# Nanobody variants against an acyl-CoA dehydrogenase

The target was an acyl-CoA dehydrogenase from Enterobacterales.

Target sequence: MKKIVLTLLLASSFTMAHAAEYVKQNGALSLSTGSGTAEFNINASHGNASGVCNMEGIAESVGAGAGQRNRWVYSDSSSACVAVISELKDGSVYVMTRNCENYCGVSAVGSMDGNYREQ

Starting nanobody, numbered sequentially: QLQLVETGGGLVKPGGSLRLSCVVSGFSLSYYFMAWVRQAPGKELEWVSSILEALKISYYEDSVKGRFTISTDNAKNTLYLQMSSLKPEDTAVYYCARAKRFLLTPVDGYYHWGQGTQVTVSS

Predicted starting complex, target first:
């Protein structure tokens, strides 16, 4: 009796993390989403100011709200800073920050907030 | 591994020109505020110029406007500072940096620094 060895080739599929770039007037957002998290980097200004905001971190996925595809929250463990990053149904990303002024030059405070559109 | 490496400094006479280069590895510079800062002997760090290439915006300190031009080559992930009409007061070590939050007060406001390149403007 001849023994037939069937070699089974297993193809594994990995869900790739998605990295995308978004912009608004005087701001840029990089967002890399994965299993329950989003790694982000925000750079923004008010356009004619010499100061900037820069904030980066890992935000945790939370339940999407009305009109959203996804929502992530970043909490800075060393401060009261909170950032909420919401992917909207049109594919844009809305950023809201609270108590994050230490990520900014004085002239740039508030410049991270707003609606960013995918490039 | 994030790295920023400045080159192109040297000795030049007043009125001369130099181009500084900063080769960046470990991130794509186009989506970050990138900056040139300088430190003259015995002085504090001074912001010179910044760029956010993805939006085609740039800023200059008043004393260098019209003389210095910040630019990038995205294919080489390289930041440039074209300096012309150089003056003795431009003598400094020039640093490339990724801005963190304070463009005009660079000490705690920059995430990563290069080693610097010396520019000397002298007769």
């Amino acid at each position: 009796m001849k023994k037939i060895v069937l070699t089974l080739l297993l193809a594994s599929s990995f869900t790739m993390a998605h990295a995308a770039e978004y912009v608004k007037q005087n701001g840029a957002l990089s967002l890399s989403t994965g299993s329950g998290t989003a790694e982000f980097n925000i750079n923004a200004s008010h356009g004619n100011a010499s100061g900037v905001c820069n904030m980066e971190g890992i935000a945790e996925s939370v339940g999407a709200g009305a009109g959203q595809r996804n929502r992530w929250v970043y909490s800075d463990s060393s401060s009261a800073c909170v950032a909420v990053i919401s992917e909207l149904k049109d594919g844009s990303v809305y950023v809201m920050t609270r108590n994050c002024e230490n990520y900014c030059g004085v002239s740039a405070v508030g410049s991270m907030d707003g609606n960013y559109r995918e490039q | 591994q994030l790295q920023l490496v400045e080159t192109g400094g040297g000795l030049v006479k007043p009125g001369g020109s130099l181009r500084l280069s900063c080769v960046v590895s470990g991130f794509s510079l186009s989506y970050y505020f990138m900056a040139w800062v300088r430190q003259a002997p015995g002085k504090e760090l001074e912001w010179v110029s910044s760029i956010l290439e993805a939006l085609k915006i740039s800023y200059y300190e008043d004393s260098v406007k019209g003389r210095f031009t910040i630019s990038t080559d995205n294919a080489k992930n390289t930041l440039y500072l074209q300096m012309s009409s150089l003056k003795p007061e431009d003598t400094a070590v020039y640093y490339c940096a990724r801005a963190k939050r304070f463009l005009l007060t660079p000490v705690d406001g920059y995430y990563h620094w290069g080693q610097g390149t010396q520019v000397t403007v002298s007769s």

All structures and outcomes described here were computed, and none was measured.

## Phe33→Ile and Tyr111→Lys

The binder's Phe33, in CDR1, lay against target Asn43, Ala44, Ser45 and Val52, while Tyr111 in CDR3 only grazed target Glu56. The double mutant came out behind the start in the prediction. It could not be placed reliably on the target. Isoleucine may have covered less surface than the ring, but the added charge could also have mattered.

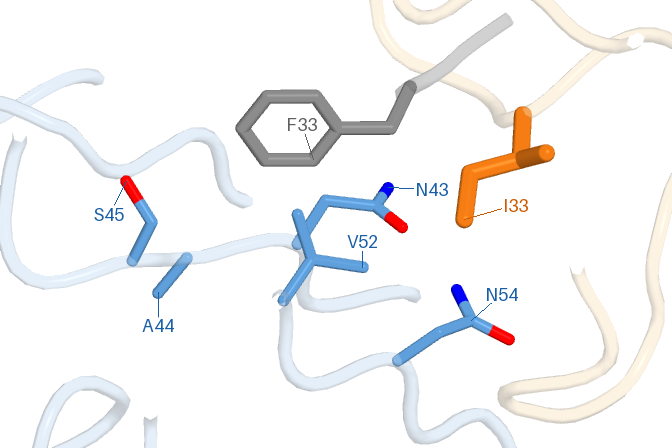
Phe33→Ile near target Asn43, Ala44, Ser45 and Val52, with the old side chain gray, the new one orange and target residues blue. Each close-up shows one of several predicted models, with close polar atoms joined by dashes; the text counts only contacts that most of the models share.

## Ser28→Thr

Ser28 in CDR1 had no lasting contact with the target. The prediction put this mutant behind the start, which remained the running best. No dependable binding geometry emerged, and the contacts did not explain why an extra methyl group mattered.

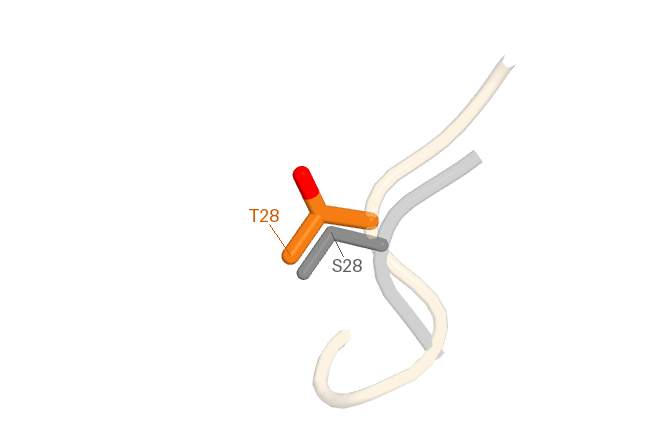
Ser28→Thr, with no target residue near enough to draw.

## Leu52→Ile and Phe102→Trp

Leu52 in CDR2 rested on target Ala28, and Phe102 in CDR3 on target Gly105. This mutant came out far ahead in the prediction and became the running best.

The binder shifted, bringing Ile52 against target Asn43 and Val52, and Trp102 against target Val52, Cys104 and Gly105. In CDR1, Tyr31 gained target Val23, Tyr32 gained target Ser30, and Phe33 traded target Asn43 and Ala44 for Asn54. Binder Leu55 left target Val23. The new seating probably fitted better overall, though neither replacement could be credited alone.

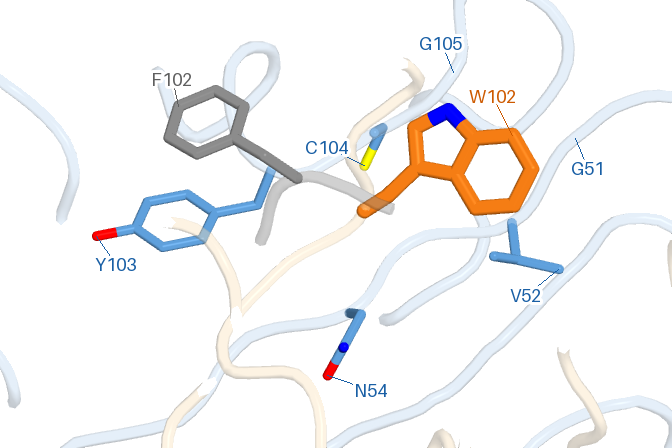
Phe102→Trp near target Val52, Cys104 and Gly105, with the earlier binder laid onto the mutant's pose.

## Tyr32→Thr and Phe33→Gln

In CDR1, Tyr32 touched target Ser30 and Asn41, and Phe33 touched target Val52 and Asn54. Replacing both left the mutant far behind the running best in the prediction, without a credible docked position. Smaller polar side chains probably could not cover these target strands as flat rings did.

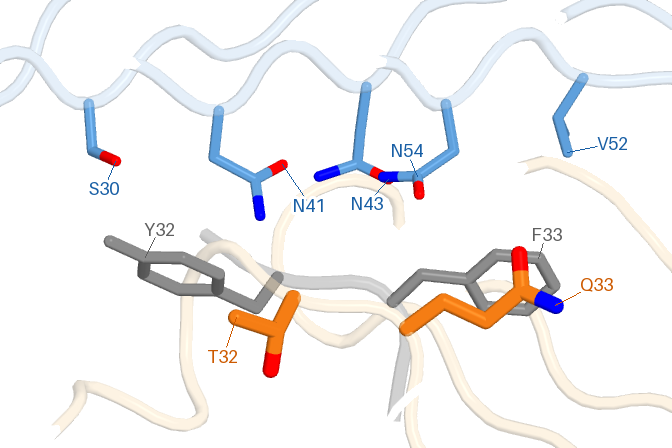
Tyr32→Thr and Phe33→Gln beside target Ser30, Asn41, Val52 and Asn54.

## Trp102→Phe and Leu103→Ala

Trp102 in CDR3 sat against target Val52, Cys104 and Gly105, while its neighbor Leu103 had no stable partner. The mutant came out ahead in the prediction, and both replacements were carried forward.

Phe102 kept those contacts, added target Asn54 and Tyr103, and formed a backbone-to-backbone hydrogen bond with Asn54. Ala103 stayed unengaged. Elsewhere in CDR3, the Ala99 backbone hydrogen-bonded to target Asn41, Lys100 paired backbones with target Glu56, and His112 also bonded to Glu56. Binder Phe33 lost target Asn54, and binder Tyr59 lost a hydrogen bond to target Ala49. Less bulk at either replaced position may have let CDR3 settle along the target strand.

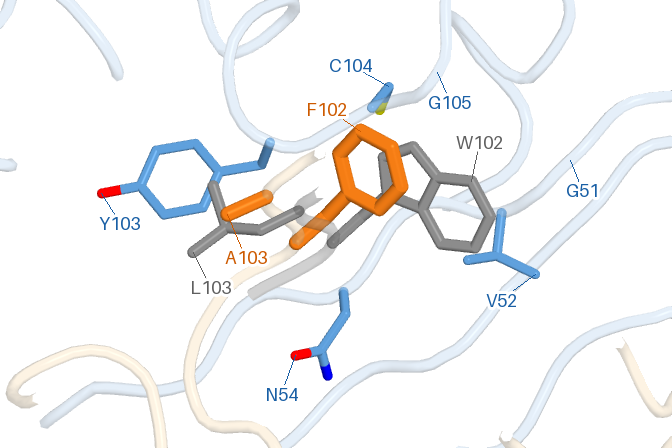
Trp102→Phe and Leu103→Ala near target Val52, Asn54, Tyr103, Cys104 and Gly105.

## Phe33→Trp and Arg101→Gly

Binder Phe33 leaned on target Val52. Arg101 in CDR3 lay against target Tyr103 and hydrogen-bonded through its backbone to target Asn54. In the prediction, this pair fell far behind the running best, with no trustworthy placement. Tryptophan may have been too bulky, or glycine may have loosened the loop while giving up the tyrosine contact.

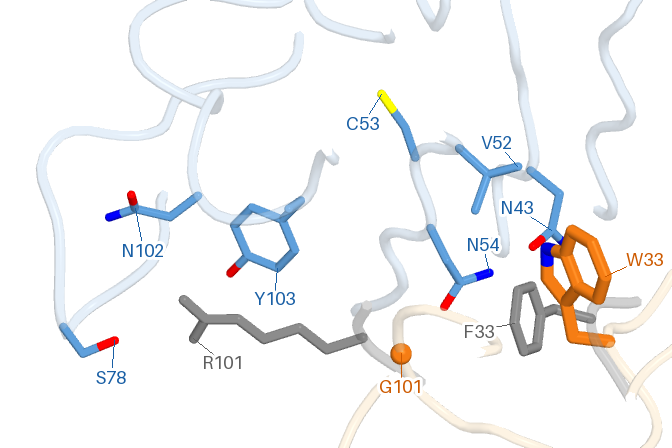
Phe33→Trp and Arg101→Gly among target Asn43, Val52, Asn54 and Tyr103.

## Leu55→Met and Lys100→Leu

Leu55 in CDR2 touched target Asn26 and Gly27, while Lys100 in CDR3 lay against target Glu56 and paired with its backbone. The mutant came out far behind in the prediction, and its position on the target was uncertain. Losing a positive charge beside the glutamate was a plausible cause, although the lysine replacement was not tested alone.

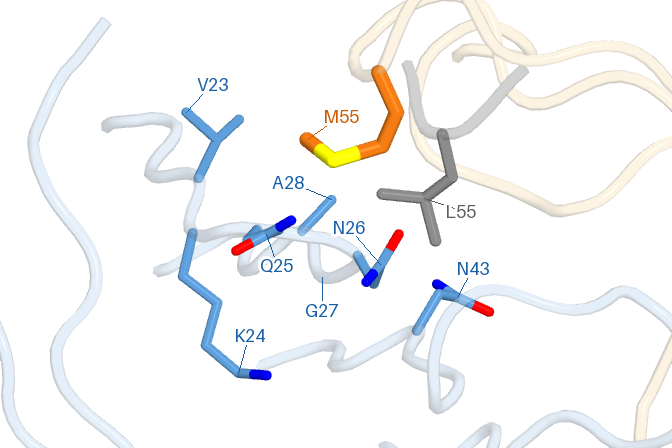
Leu55→Met near target Asn26, Gly27, Ala28 and Asn43.

## Tyr31→Lys

Tyr31 in CDR1 covered target Glu21, Val23 and Gln119, and its backbone hydrogen-bonded to target Asn43. Lysine put the mutant far behind in the prediction. No reliable complex formed in the model. Although lysine could in principle pair with Glu21, this patch apparently preferred a broad ring to a flexible, charged chain.

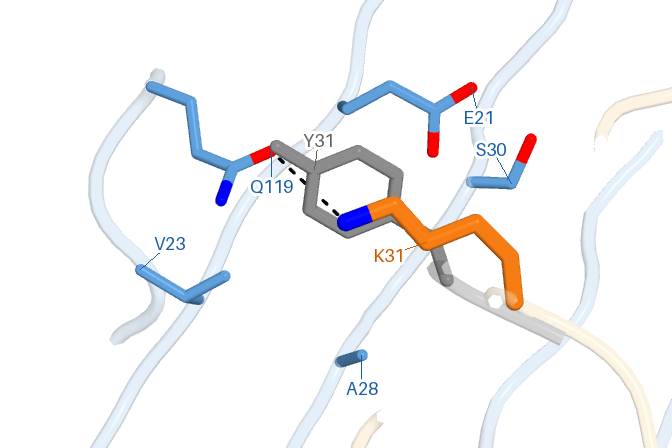
Tyr31→Lys beside target Glu21, Val23 and Gln119.

## Tyr32→Leu and Ile57→Phe

Binder Tyr32 rested on target Ser30 and Asn41 and hydrogen-bonded to the serine. Ile57 in CDR2 just brushed target Ser45. The prediction placed this mutant far behind the running best and left its docking unresolved. Leucine lacked tyrosine's ring and hydroxyl, and phenylalanine may have crowded the interface edge; either could have been responsible.

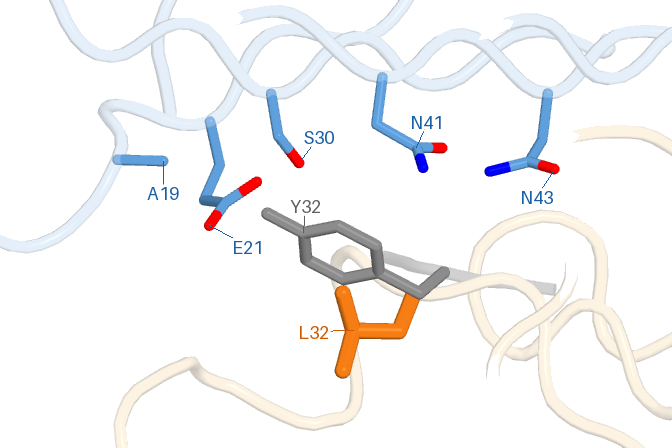
Tyr32→Leu near target Ser30, Asn41 and Asn43, with the mutant laid onto the earlier design's pose.

## Gly26→Leu

Gly26 in CDR1 made only glancing contact with target His18. This mutant ended far behind in the prediction.

Leu26 found no steady partner. Binder Phe33 gained target Asn54 and binder Ile57 gained target Val52. However, binder Tyr31 lost target Gln119, and in CDR3, Ala99 lost its bond to target Asn41 and Lys100 its packing against target Glu56. Glycine may have allowed a backbone shape that leucine could not adopt, with effects across the interface.

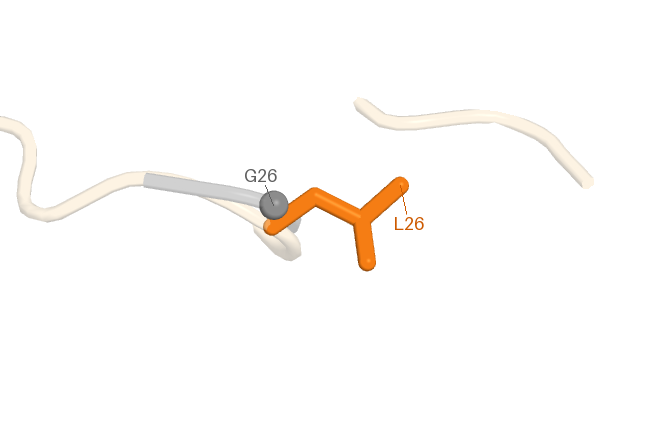
Gly26→Leu, with no target residue within drawing range.

## Tyr32→Asp and Phe33→Thr

Binder Tyr32 spanned target Ser30 and Asn41, bonding to the former, and binder Phe33 met target Val52. Once both were replaced, the mutant came out far behind in the prediction and had no convincing pose. Lost aromatic surface was again a likely reason, perhaps compounded by the cost of burying a charged aspartate.

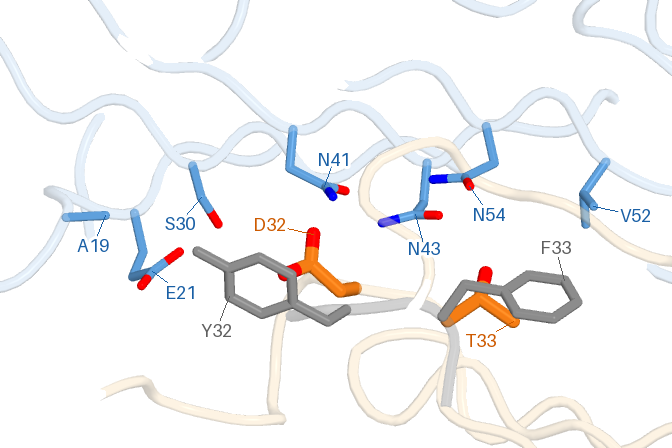
Tyr32→Asp and Phe33→Thr near target Ser30, Asn41 and Val52, with the mutant laid onto the earlier design's pose.

## Phe102→Leu

Phe102 in CDR3 nestled among target Val52, Asn54, Tyr103, Cys104 and Gly105, pairing backbones with Asn54. With leucine there, the mutant trailed far behind in the prediction.

Leu102 merely skimmed target Val52. The backbone hydrogen bonds from binder Ala99, Lys100 and Arg101 to target Asn41, Glu56 and Asn54, respectively, also disappeared. The ring seemed to anchor the whole stretch, a role that hydrophobicity alone did not fill.

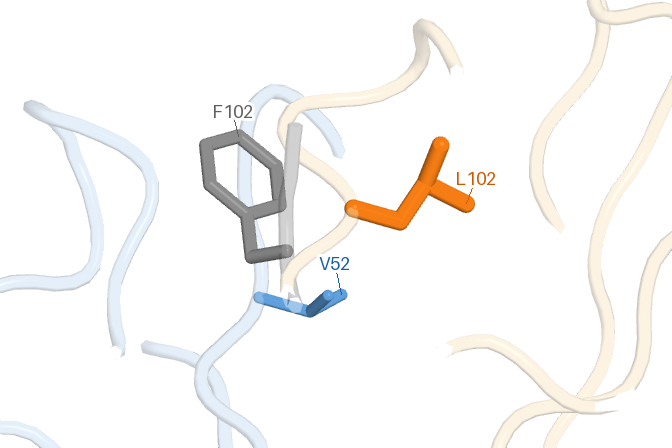
Phe102→Leu near target Val52, with the earlier binder laid onto the mutant's pose.

## Tyr31→Phe and Leu55→Met

Binder Tyr31 lay over target Glu21, Val23 and Gln119, with a backbone bond to target Asn43, and binder Leu55 met target Asn26 and Gly27. The mutant came out about level in the prediction, so the running best stayed unchanged.

Phe31 kept the packing, though not the backbone bond, and Met55 additionally reached target Ala28, Asn43 and Ala44. Unless the replacements offset each other, the tyrosine hydroxyl was dispensable. Methionine's tolerance here also pointed toward Lys100→Leu as the harmful half of the earlier pair.

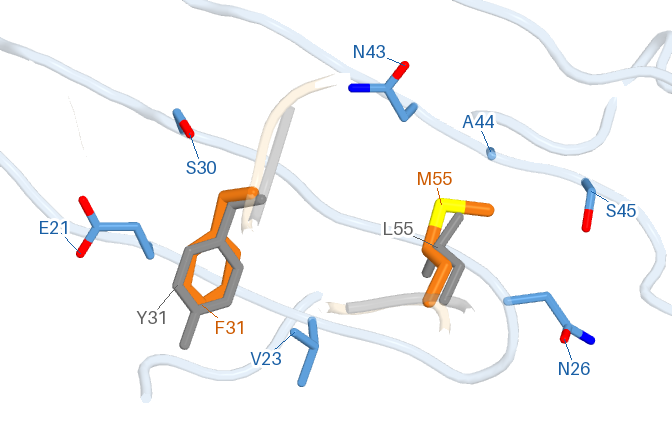
Tyr31→Phe and Leu55→Met near target Glu21, Val23, Asn26, Asn43 and Ala44.

## Ile57→Val

Ile57 in CDR2 scarcely reached target Ser45. Shortening it brought the mutant out ahead in the prediction, making it the running best.

Val57 had no persistent contact. Binder Phe33 gained target Asn43 and Asn54, and binder Ala99 settled against Asn54. Meanwhile, binder Ile52 left target Asn43, and binder Arg101 lost its backbone bond to Asn54. The benefit was probably indirect, with less bulk at the edge letting the central residues sit differently.

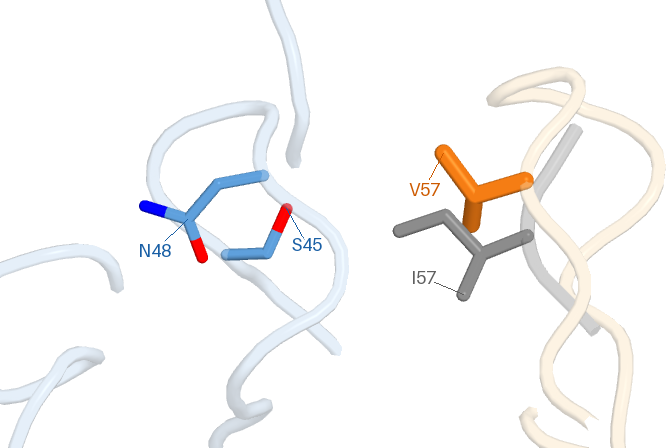
Ile57→Val beside target Ser45 and Asn48.

## Tyr31→Gly and Phe33→Ile

In CDR1, Tyr31 covered target Glu21, Val23 and Gln119, and Phe33 covered target Asn43, Val52 and Asn54. The prediction left this mutant far behind the running best, with no well-defined binding mode. Removing both rings probably stripped away much of the loop's packing, although their separate shares remained unknown.

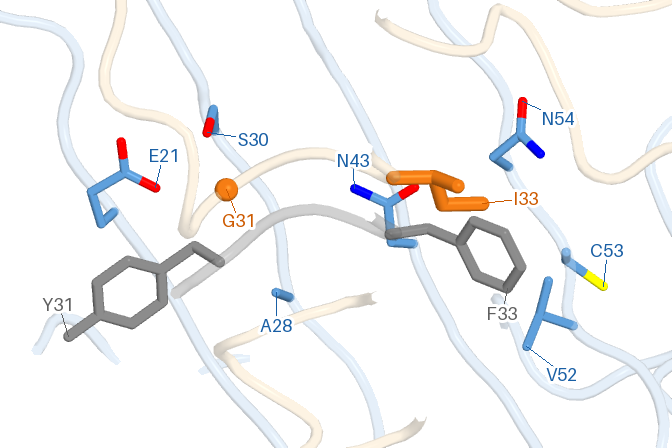
Tyr31→Gly and Phe33→Ile near target Glu21, Asn43, Val52 and Asn54.

## Leu52→Ile, Ile57→Val and Leu103→Ala together

The best design overall carried these replacements, with Phe102 restored, and came out far ahead of the start in the prediction. Its interface was modelled with confidence.

Final sequence: QLQLVETGGGLVKPGGSLRLSCVVSGFSLSYYFMAWVRQAPGKELEWVSSIIEALKVSYYEDSVKGRFTISTDNAKNTLYLQMSSLKPEDTAVYYCARAKRFALTPVDGYYHWGQGTQVTVSS

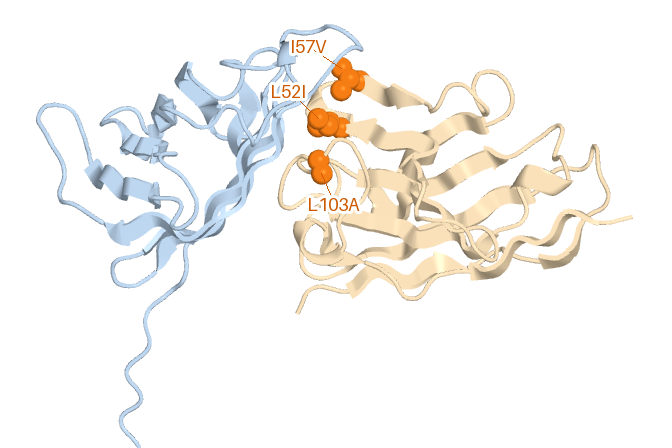
The whole final complex, with the target pale blue, the binder pale orange and side chains that differ from the start as orange spheres.

## What this target wanted from a binder

The predictions favored a CDR3 running along target Asn54 and Glu56, held by backbone hydrogen bonds and apparently anchored by the binder's Phe102. Around target Glu56 they favored basic or polar partners: binder Arg98 made a salt bridge, supported by Lys100 and His112. Binder Arg101 lay against target Tyr103.

In CDR1 they favored aromatic rings: tyrosine or possibly phenylalanine at 31 over target Glu21 and Val23, tyrosine at 32 at target Ser30, and phenylalanine at 33 over target Val52. Elsewhere in the binder they preferred valine at 57 and appeared to accept leucine or methionine at 55. Ile52 and Ala103 were supported only as members of paired replacements.

By these predictions, the changes to avoid were trading the interface rings for aliphatic, small polar or charged side chains, and probably removing the basic residues at binder positions 100 and 101. Binder Gly26 and Ser28 were also best left alone, despite making little or no contact with the target.